User: The target is a polysaccharide biosynthesis/export family protein from the Chryseobacterium group.

Target sequence: MVTITLANFNFSVLGEVKSPGQKTSTTEKLNLFQALALAGDTTYDANKTNIKLIRYSEADEKDKVISLDLSEASIVNSPYYYLQQNDILYVEPDRNKQVAVKTNSAADQWIRYGGVALGLVTLIISLTR

Starting binder sequence: SLEDYYNQGKEIAKKNPKKAKKAFQLARIAMAARELLGPDQEDSPPAKLVADALQKAIDKLNQ

Backbone model:
């Protein structure tokens, strides 16, 4: 008997990682640390205490956004410790400076949101190739 | 708006089974952008860059 099984496990990592974008793994079970390793691990500027997981819930027919703290030992017991198909991880920058609140200039907006915007564009382009 | 791209992606997914997976994932990226960029920042230059990419991707799926 020949069984053809889809072995591709797809997920995406954005933000402060060395290789952001869509990732594919042949591993059926992938935890948060393994997912980050596939993305080249976090950068110097990464905030590991507030990583965001965006997951589609088929039961609720909507995406959920979950904040995760990888520095807590309890993360291995989290129901979100293992990724699911098409999960999106966003790694926030570590610097949480709000000095630019006085102006909402284009330069300030690019400083705050440029990284995530470029990451999202990269995902969109990768998806439609 | 980003929510409009979400709704457009979902519609393509229902209408075109061959493109449904890509259209659905585009819709999810549109909602992720709204959450990550903040809903008050949809008119910002970074959000417009994402919106332009979403528009081009949707146009390609409709070809």
């Amino acid at each position: 008997m020949v069984t053809i099984t889809l072995a591709n496990f797809n997920f995406s990592v954005l933000g402060e990682v060395k290789s952001p974008g869509q990732k594919t793994s042949t591993t059926e079970k992938l935890n948060l640390f393994q997912a980050l390793a596939l993305a080249g691990d976090t950068t110097y500027d990464a905030n590991k205490t507030n990583i965001k997981l965006i997951r589609y819930s088929e039961a609720d027919e909507k995406d959920k956004v979950i904040s995760l703290d990888l520095s807590e030992a309890s993360i291995v017991n989290s129901p979100y410790y293992y990724l699911q198909q098409n999960d999106i991880l966003y790694v926030e920058p570590d610097r949480n400076k709000q000095v630019a609140v006085k102006t909402n200039s284009a330069a300030d907006q690019w400083i705050r949101y440029g990284g995530v915007a470029l990451g999202l564009v990269t995902l969109i382009i990768s998806l439609t190739r | 708006s980003l929510e409009d791209y979400y709704n457009q992606g979902k519609e393509i997914a229902k209408k075109n089974p061959k493109k449904a997976k890509k259209a659905f994932q585009l819709a999810r990226i549109a909602m992720a952008a709204r959450e990550l960029l903040g809903p008050d920042q949809e008119d910002s230059p970074p959000a417009k860059l994402v919106a332009d990419a979403l528009q081009k991707a949707i146009d390609k799926l409709n070809q």

Advisor: All structures and outcomes here are computed predictions, and none has been confirmed by experiment.

User: Assess whether F24L/L49S/V50F damages binding to the target.

Advisor: It does; predicted binding suffers. The binder's Leu24 loses the contact Phe24 makes with target Tyr56, and Ser49 keeps target Trp110 but loses Val121. Phe50 trades target Ala117 for Val121 and Ile124. A small polar serine probably covers this hydrophobic helix poorly, though the replacements can't be judged separately.

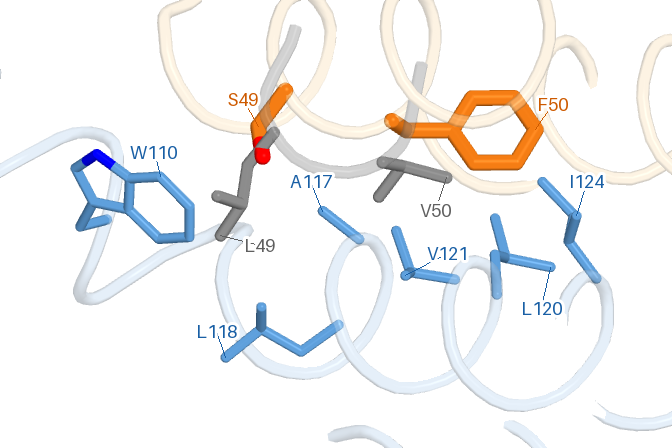
V50F and L49S near target Trp110, Val121 and Ile124, with old side chains gray, new ones orange and target residues blue. Each close-up shows one of several predicted models, with close polar atoms joined by dashes; a bond that most other predictions lack is treated as absent in the text.

User: Does L37W/A53V/L54V push affinity up or down?

Advisor: Predicted affinity goes sharply down, and no reliable complex emerges. In the starting binder, Leu37 rests on target Tyr113, Ala53 on Val121 and Ile124, and Leu54 on Ile124. Tryptophan may be too bulky, and valines favor helices less than the residues they replace.

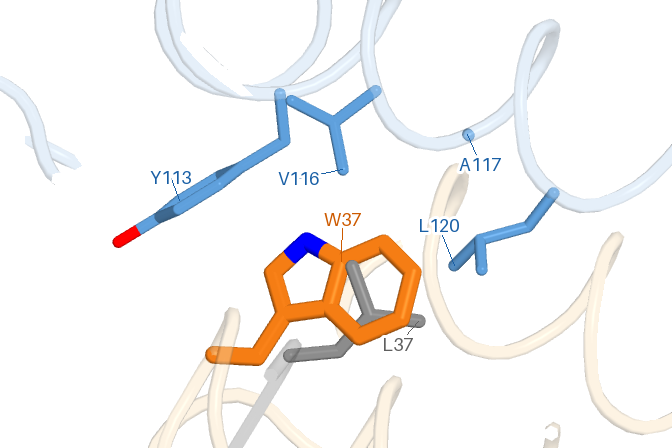
L37W beside target Tyr113, Val116 and Ala117.

User: Should the R28H/A33F/L49F variant bind worse than the best design so far?

Advisor: Yes, it is predicted to bind far worse. The binder's His28 still hydrogen-bonds to target Asp63 and the Asn86 backbone, but lacks arginine's salt bridge to Asp63. Phe33 reaches target Val116, Ala117 and Leu120, while Phe49 adds Ala117 and Leu118. The extra packing may not make up for the lost charge pair, or the rings may crowd the interface.

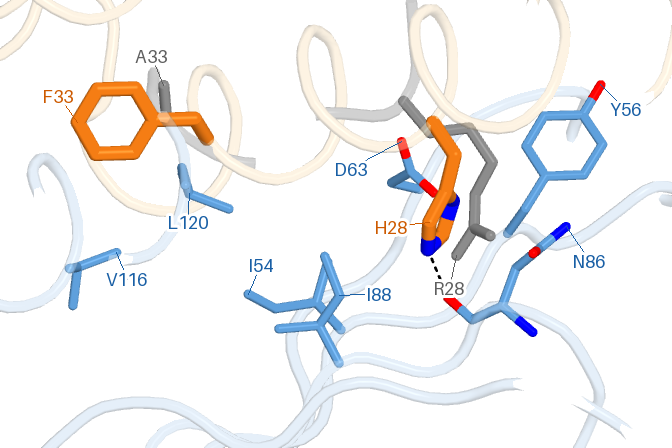
R28H and A33F with target Asp63, Asn86, Val116 and Leu120.

User: How would F24I/P45Y/L54V change the interaction?

Advisor: It is expected to weaken it. The binder's Ile24 loses target Tyr56, while Val54 keeps Ile124. Tyr45 retains target Trp110 and adds Ala106 and a backbone hydrogen bond to Gln109. Elsewhere, binder Gln25 and Leu26 lose target Asn86 and Leu127, respectively, so the local gains may come at the cost of the wider fit.

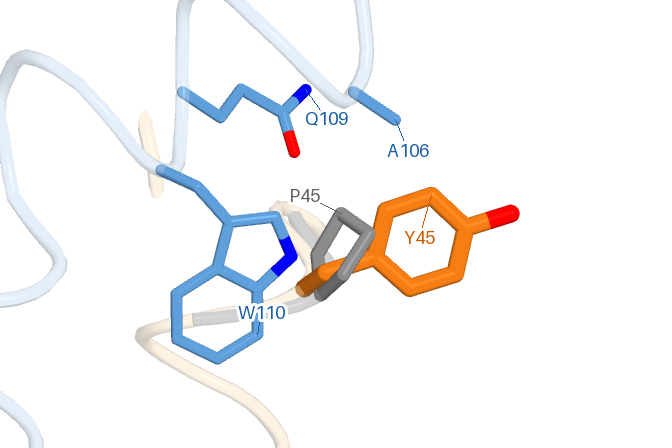
P45Y next to target Ala106, Gln109 and Trp110.

User: Estimate whether K22W/Q25N/L36F improves, impairs or maintains binding.

Advisor: It likely impairs it, by a large predicted margin. The binder's Trp22 lies against target Thr128 and Arg129 but gives up lysine's hydrogen bond to the Arg129 backbone. The shorter Asn25 loses target Asn86. Phe36 adds target Leu14 and Ile88 to leucine's partners, Ile54, Tyr90 and Val116. Touching more residues need not mean fitting better.

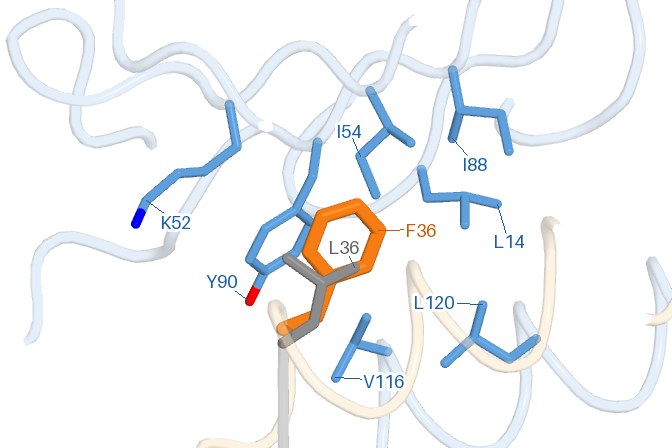
L36F among target Leu14, Ile54, Ile88, Tyr90 and Val116.

User: Is Q41S/A53V/L54A harmful to binding?

Advisor: It is; modelled binding weakens. The binder's Ser41 and Val53 keep their predecessors' partners, but Ala54 only grazes target Ile124, and binder Lys60 loses its hydrogen bond to the target Thr128 backbone. Shortening Leu54 plausibly leaves the hydrophobic surface less well covered.

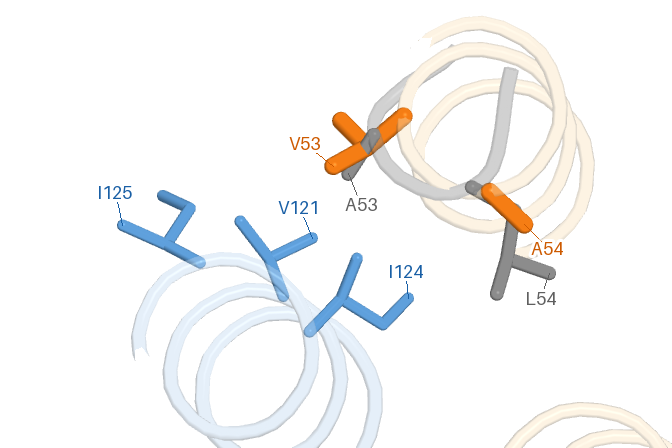
A53V and L54A opposite target Val121, Ile124 and Ile125.

User: Which way does I29F/A33K/A57G move affinity?

Advisor: Up, by prediction, making this the best design so far. The binder's Phe29 keeps target Leu123, Ile124 and Leu127 and also reaches Ile88, linking the target's helix to one of its strands. Lys33 and Gly57, like the alanines before them, only brush the target, and binder Lys22 gains target Leu127. The new ring is the likeliest contributor, though it isn't tested alone. All these replacements carry forward.

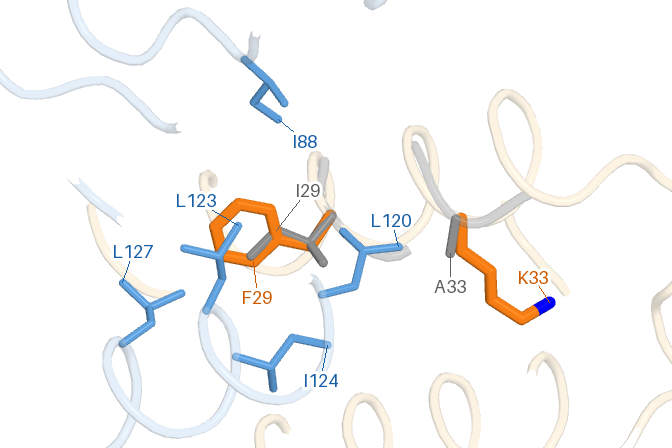
I29F and A33K with target Ile88, Leu120, Leu123, Ile124 and Leu127.

User: Should F24Y/K33E/P45D bind worse than the best design so far?

Advisor: Yes, much worse in the prediction. The binder's Tyr24 keeps target Tyr56, though binder Arg28 loses it. Asp45 keeps target Trp110 and adds a backbone hydrogen bond to Gln109. Glu33 sits against target Leu120, and a carboxylate pressed onto a hydrophobic side chain could be costly.

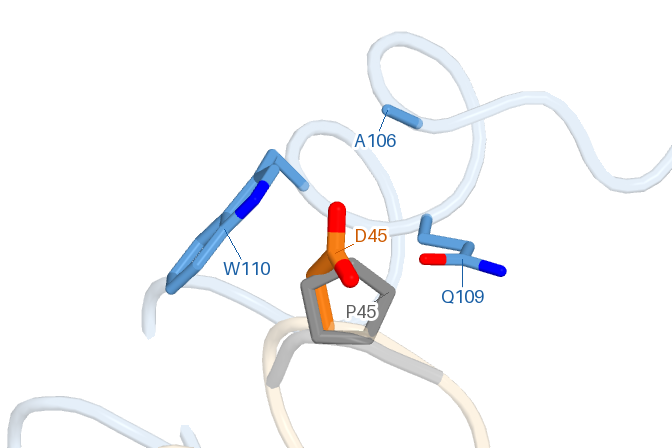
P45D beside target Ala106, Gln109 and Trp110.

User: What would D4S/M31Y/G57A do to the interaction?

Advisor: It is predicted to strengthen it, so this becomes the best design so far. Where the binder's Met31 hardly reaches target Asp63, Tyr31 lies across Ile54, Asp63 and Val65. A ring with a polar tip plausibly suits this mixed strand surface. Binder Leu37 also gains target Ala117. Ser4 makes no lasting contact, and restoring Ala57 may steady the binder's helix, so the credit could be shared.

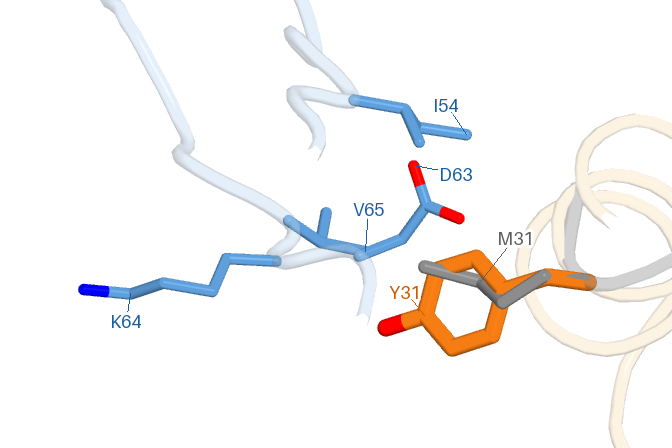
M31Y against target Ile54, Asp63 and Val65.

User: Does F24S/P45Q/P46Y improve, impair or maintain binding?

Advisor: It likely impairs it severely, with no dependable binding arrangement predicted. Beforehand, binder Phe24 meets target Tyr56, Pro45 meets Ala106 and Trp110, and Pro46 nestles among Gln109, Trp110 and Tyr113. Removing both prolines may reshape the start of the binder's third helix, where tyrosine may also lack room.

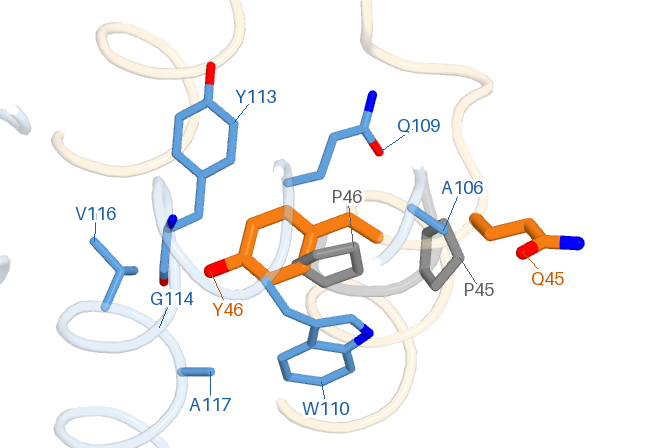
P46Y and P45Q near target Gln109, Trp110 and Tyr113.

User: Assess whether R28A/L37V/A53E damages binding.

Advisor: It does; predicted binding falls steeply, and the binder's placement becomes uncertain. Alanine cannot supply binder Arg28's salt bridge to target Asp63 or its hydrogen bonds to the Ile54 and Asn86 backbones. Valine shortens the side chain covering target Tyr113, Val116 and Ala117, and Glu53 would bring charge to target Val121 and Ile124. Any of these could matter.

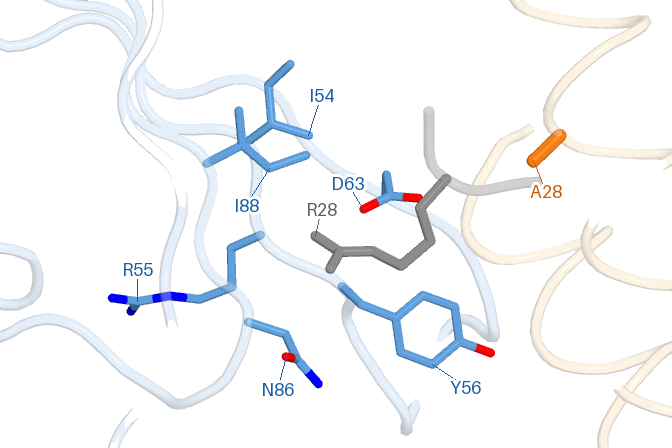
R28A laid onto the earlier design's pose, near target Ile54, Asp63 and Asn86.

User: Does K33N/A57S/K60N raise or lower affinity?

Advisor: It lowers predicted affinity greatly. The binder's Asn33 settles against target Leu120, Ser57 still only skims Ile124 and Thr128, and Asn60 loses a faint contact with Thr128. Binder Lys22, Leu37 and Leu61 lose target Leu127, Ala117 and Thr128, respectively. Asparagine and serine are poorer helix formers, which might explain such scattered losses.

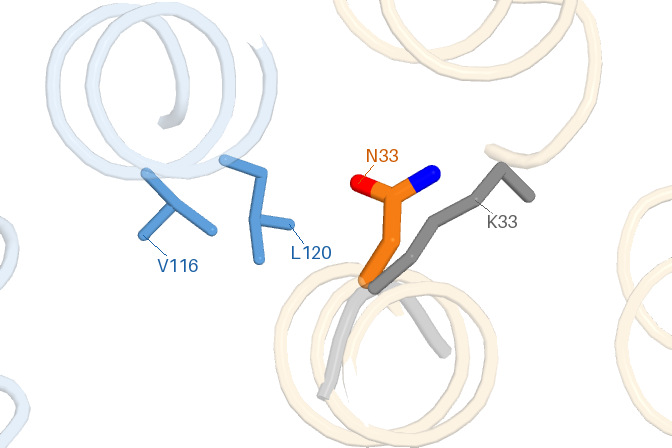
K33N beside target Val116 and Leu120.

User: Should the F24N/P45E/V50A variant bind worse than the best design so far?

Advisor: No, its predicted binding is about the same, and it isn't carried forward. The binder's Asn24 loses target Tyr56, and Ala50 makes only glancing contacts. Glu45 keeps target Trp110 and adds a backbone hydrogen bond to Gln109, while binder Leu36 gains target Lys52. Unless gains mask losses, Phe24, Pro45 and Val50 seem dispensable, so their removal alone probably doesn't explain the earlier declines.

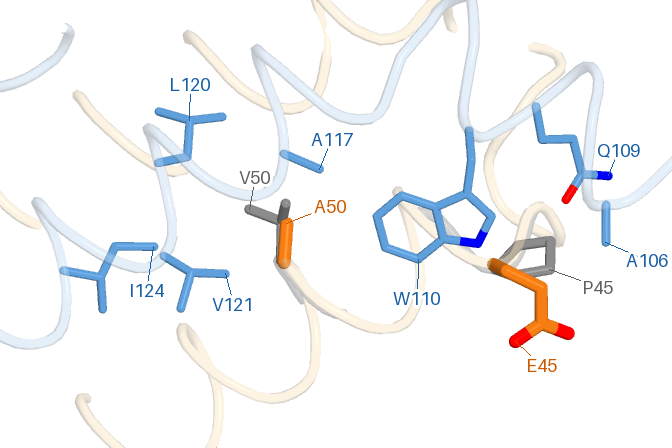
P45E and V50A with target Gln109, Trp110, Ala117 and Leu120.

User: How would L37Q/K60R/L61P change the interaction?

Advisor: It is expected to weaken it drastically, leaving no trustworthy complex. Glutamine puts a polar group where binder Leu37 covers target Tyr113, Val116 and Ala117. Proline may break the helix where binder Leu61 meets target Thr128. Arg60 seems milder, since it keeps the charge at a marginal contact.

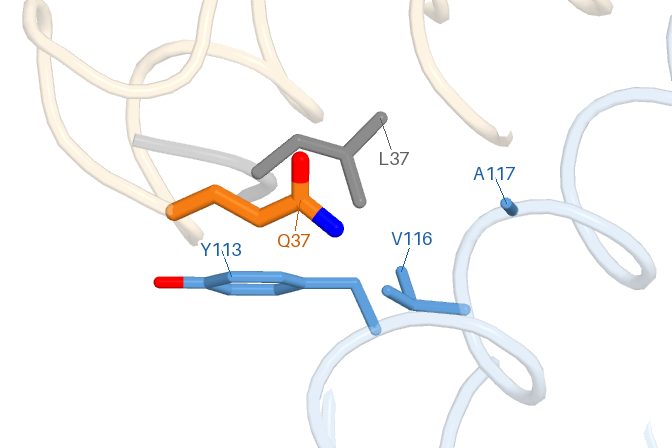
L37Q laid onto the earlier design's pose, by target Tyr113, Val116 and Ala117.

User: Estimate the effect of Y6F/R28E/A53Y on binding.

Advisor: It likely impairs it heavily; the prediction finds no convincing way to dock the binder. Binder position 6 has no stable target contact. Glu28 would face target Asp63 with a like charge, and Tyr53 may overfill the space alanine occupies against target Val121 and Ile124.

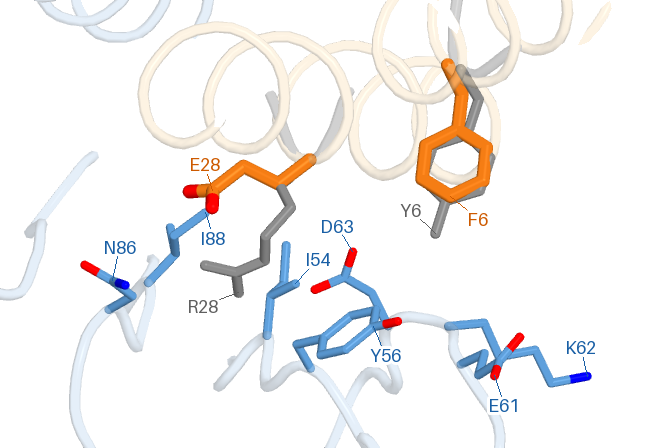
R28E and Y6F laid onto the earlier design's pose, with target Tyr56, Asp63 and Asn86.

User: Does E35A/P45M/A57T damage binding?

Advisor: It does; predicted binding suffers badly, and the complex is poorly defined. Beforehand, binder Glu35 touches target Val65, Pro45 touches Ala106 and Trp110, and Ala57 lies just within reach of Ile124 and Thr128. These modest contacts don't explain so large a drop, although branched threonine may strain the binder's helix.

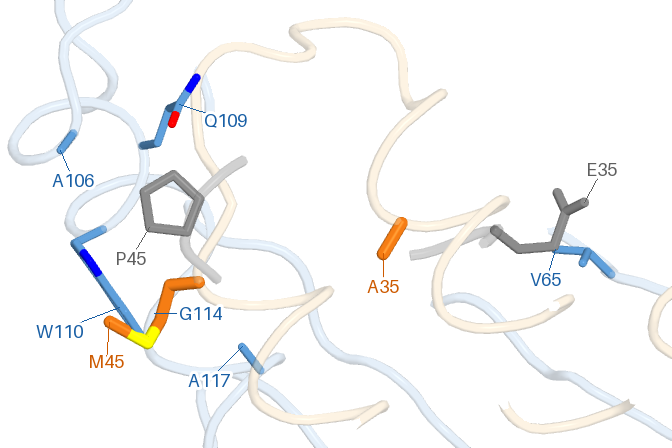
P45M and E35A laid onto the earlier design's pose, near target Val65, Ala106 and Trp110.

User: Would L26E/E35Q/P46V push affinity up or down?

Advisor: Far down in the prediction, with no credible bound structure. Glutamate would place a charge where binder Leu26 covers target Ile124 and Leu127. Valine removes the Pro46 ring from among target Gln109, Trp110 and Tyr113. Gln35 keeps roughly the shape that meets target Val65, making it a less obvious cause.

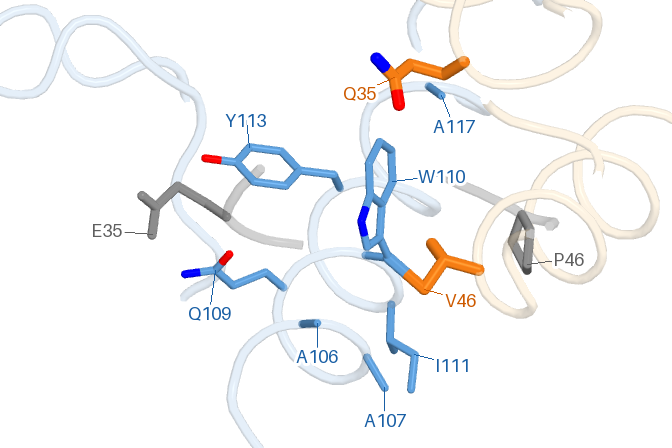
P46V and E35Q, with target Gln109, Trp110 and Tyr113.

User: Should E11K/Y31M/L36I bind worse than the best design so far?

Advisor: Yes, predicted binding is far worse. The binder's Met31 loses target Ile54 and Val65 and scarcely meets Asp63. Ile36 keeps leucine's partners, and Lys11 stays off the interface. Binder Arg28 also loses its hydrogen bond to the target Ile54 backbone, and Leu37 loses target Val116 and Ala117. This supports a role for Tyr31 without isolating it.

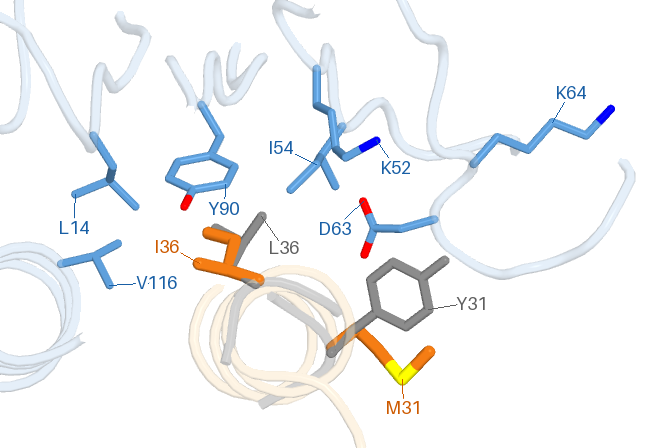
L36I and Y31M near target Ile54, Asp63, Tyr90 and Val116.

User: Which design is best overall?

Advisor: The one carrying D4S/I29F/M31Y/A33K relative to the start. Its modelled interface is confident, and it is predicted to bind far better than the starting binder.

Final sequence: SLESYYNQGKEIAKKNPKKAKKAFQLARFAYAKRELLGPDQEDSPPAKLVADALQKAIDKLNQ

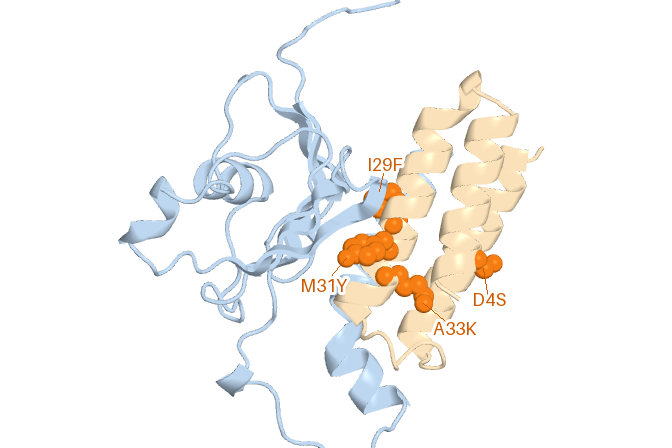
The whole final complex, with the target pale blue, the binder pale orange and side chains that differ from the start as orange spheres.

User: What does this target want from a binder?

Advisor: The predictions favor hydrophobic coverage of the target helix from Trp110 to Leu127, joined to a grip on the neighboring strands. Since replacements come in groups, each position's role is an inference.

Along the helix, the favored binder has leucines at 26, 37, 49 and 54, compact Pro46 by target Trp110 and Tyr113, and small Ala53 against target Val121 and Ile124. Binder Phe29 and Leu36 span helix and strands. On the strands, Arg28 supplies a positive charge for target Asp63 and hydrogen bonds to the backbone, while Tyr31 covers target Ile54 and Val65. Binder positions 24, 45 and 50 tolerate at least some change.

The predictions discourage removing Arg28, putting polar or charged groups at binder positions 26, 37, 49 or 53, enlarging Ala53, and placing poor helix formers within the helices. Added bulk is no general remedy, since several variants with larger rings touch more of the target yet are predicted to bind worse.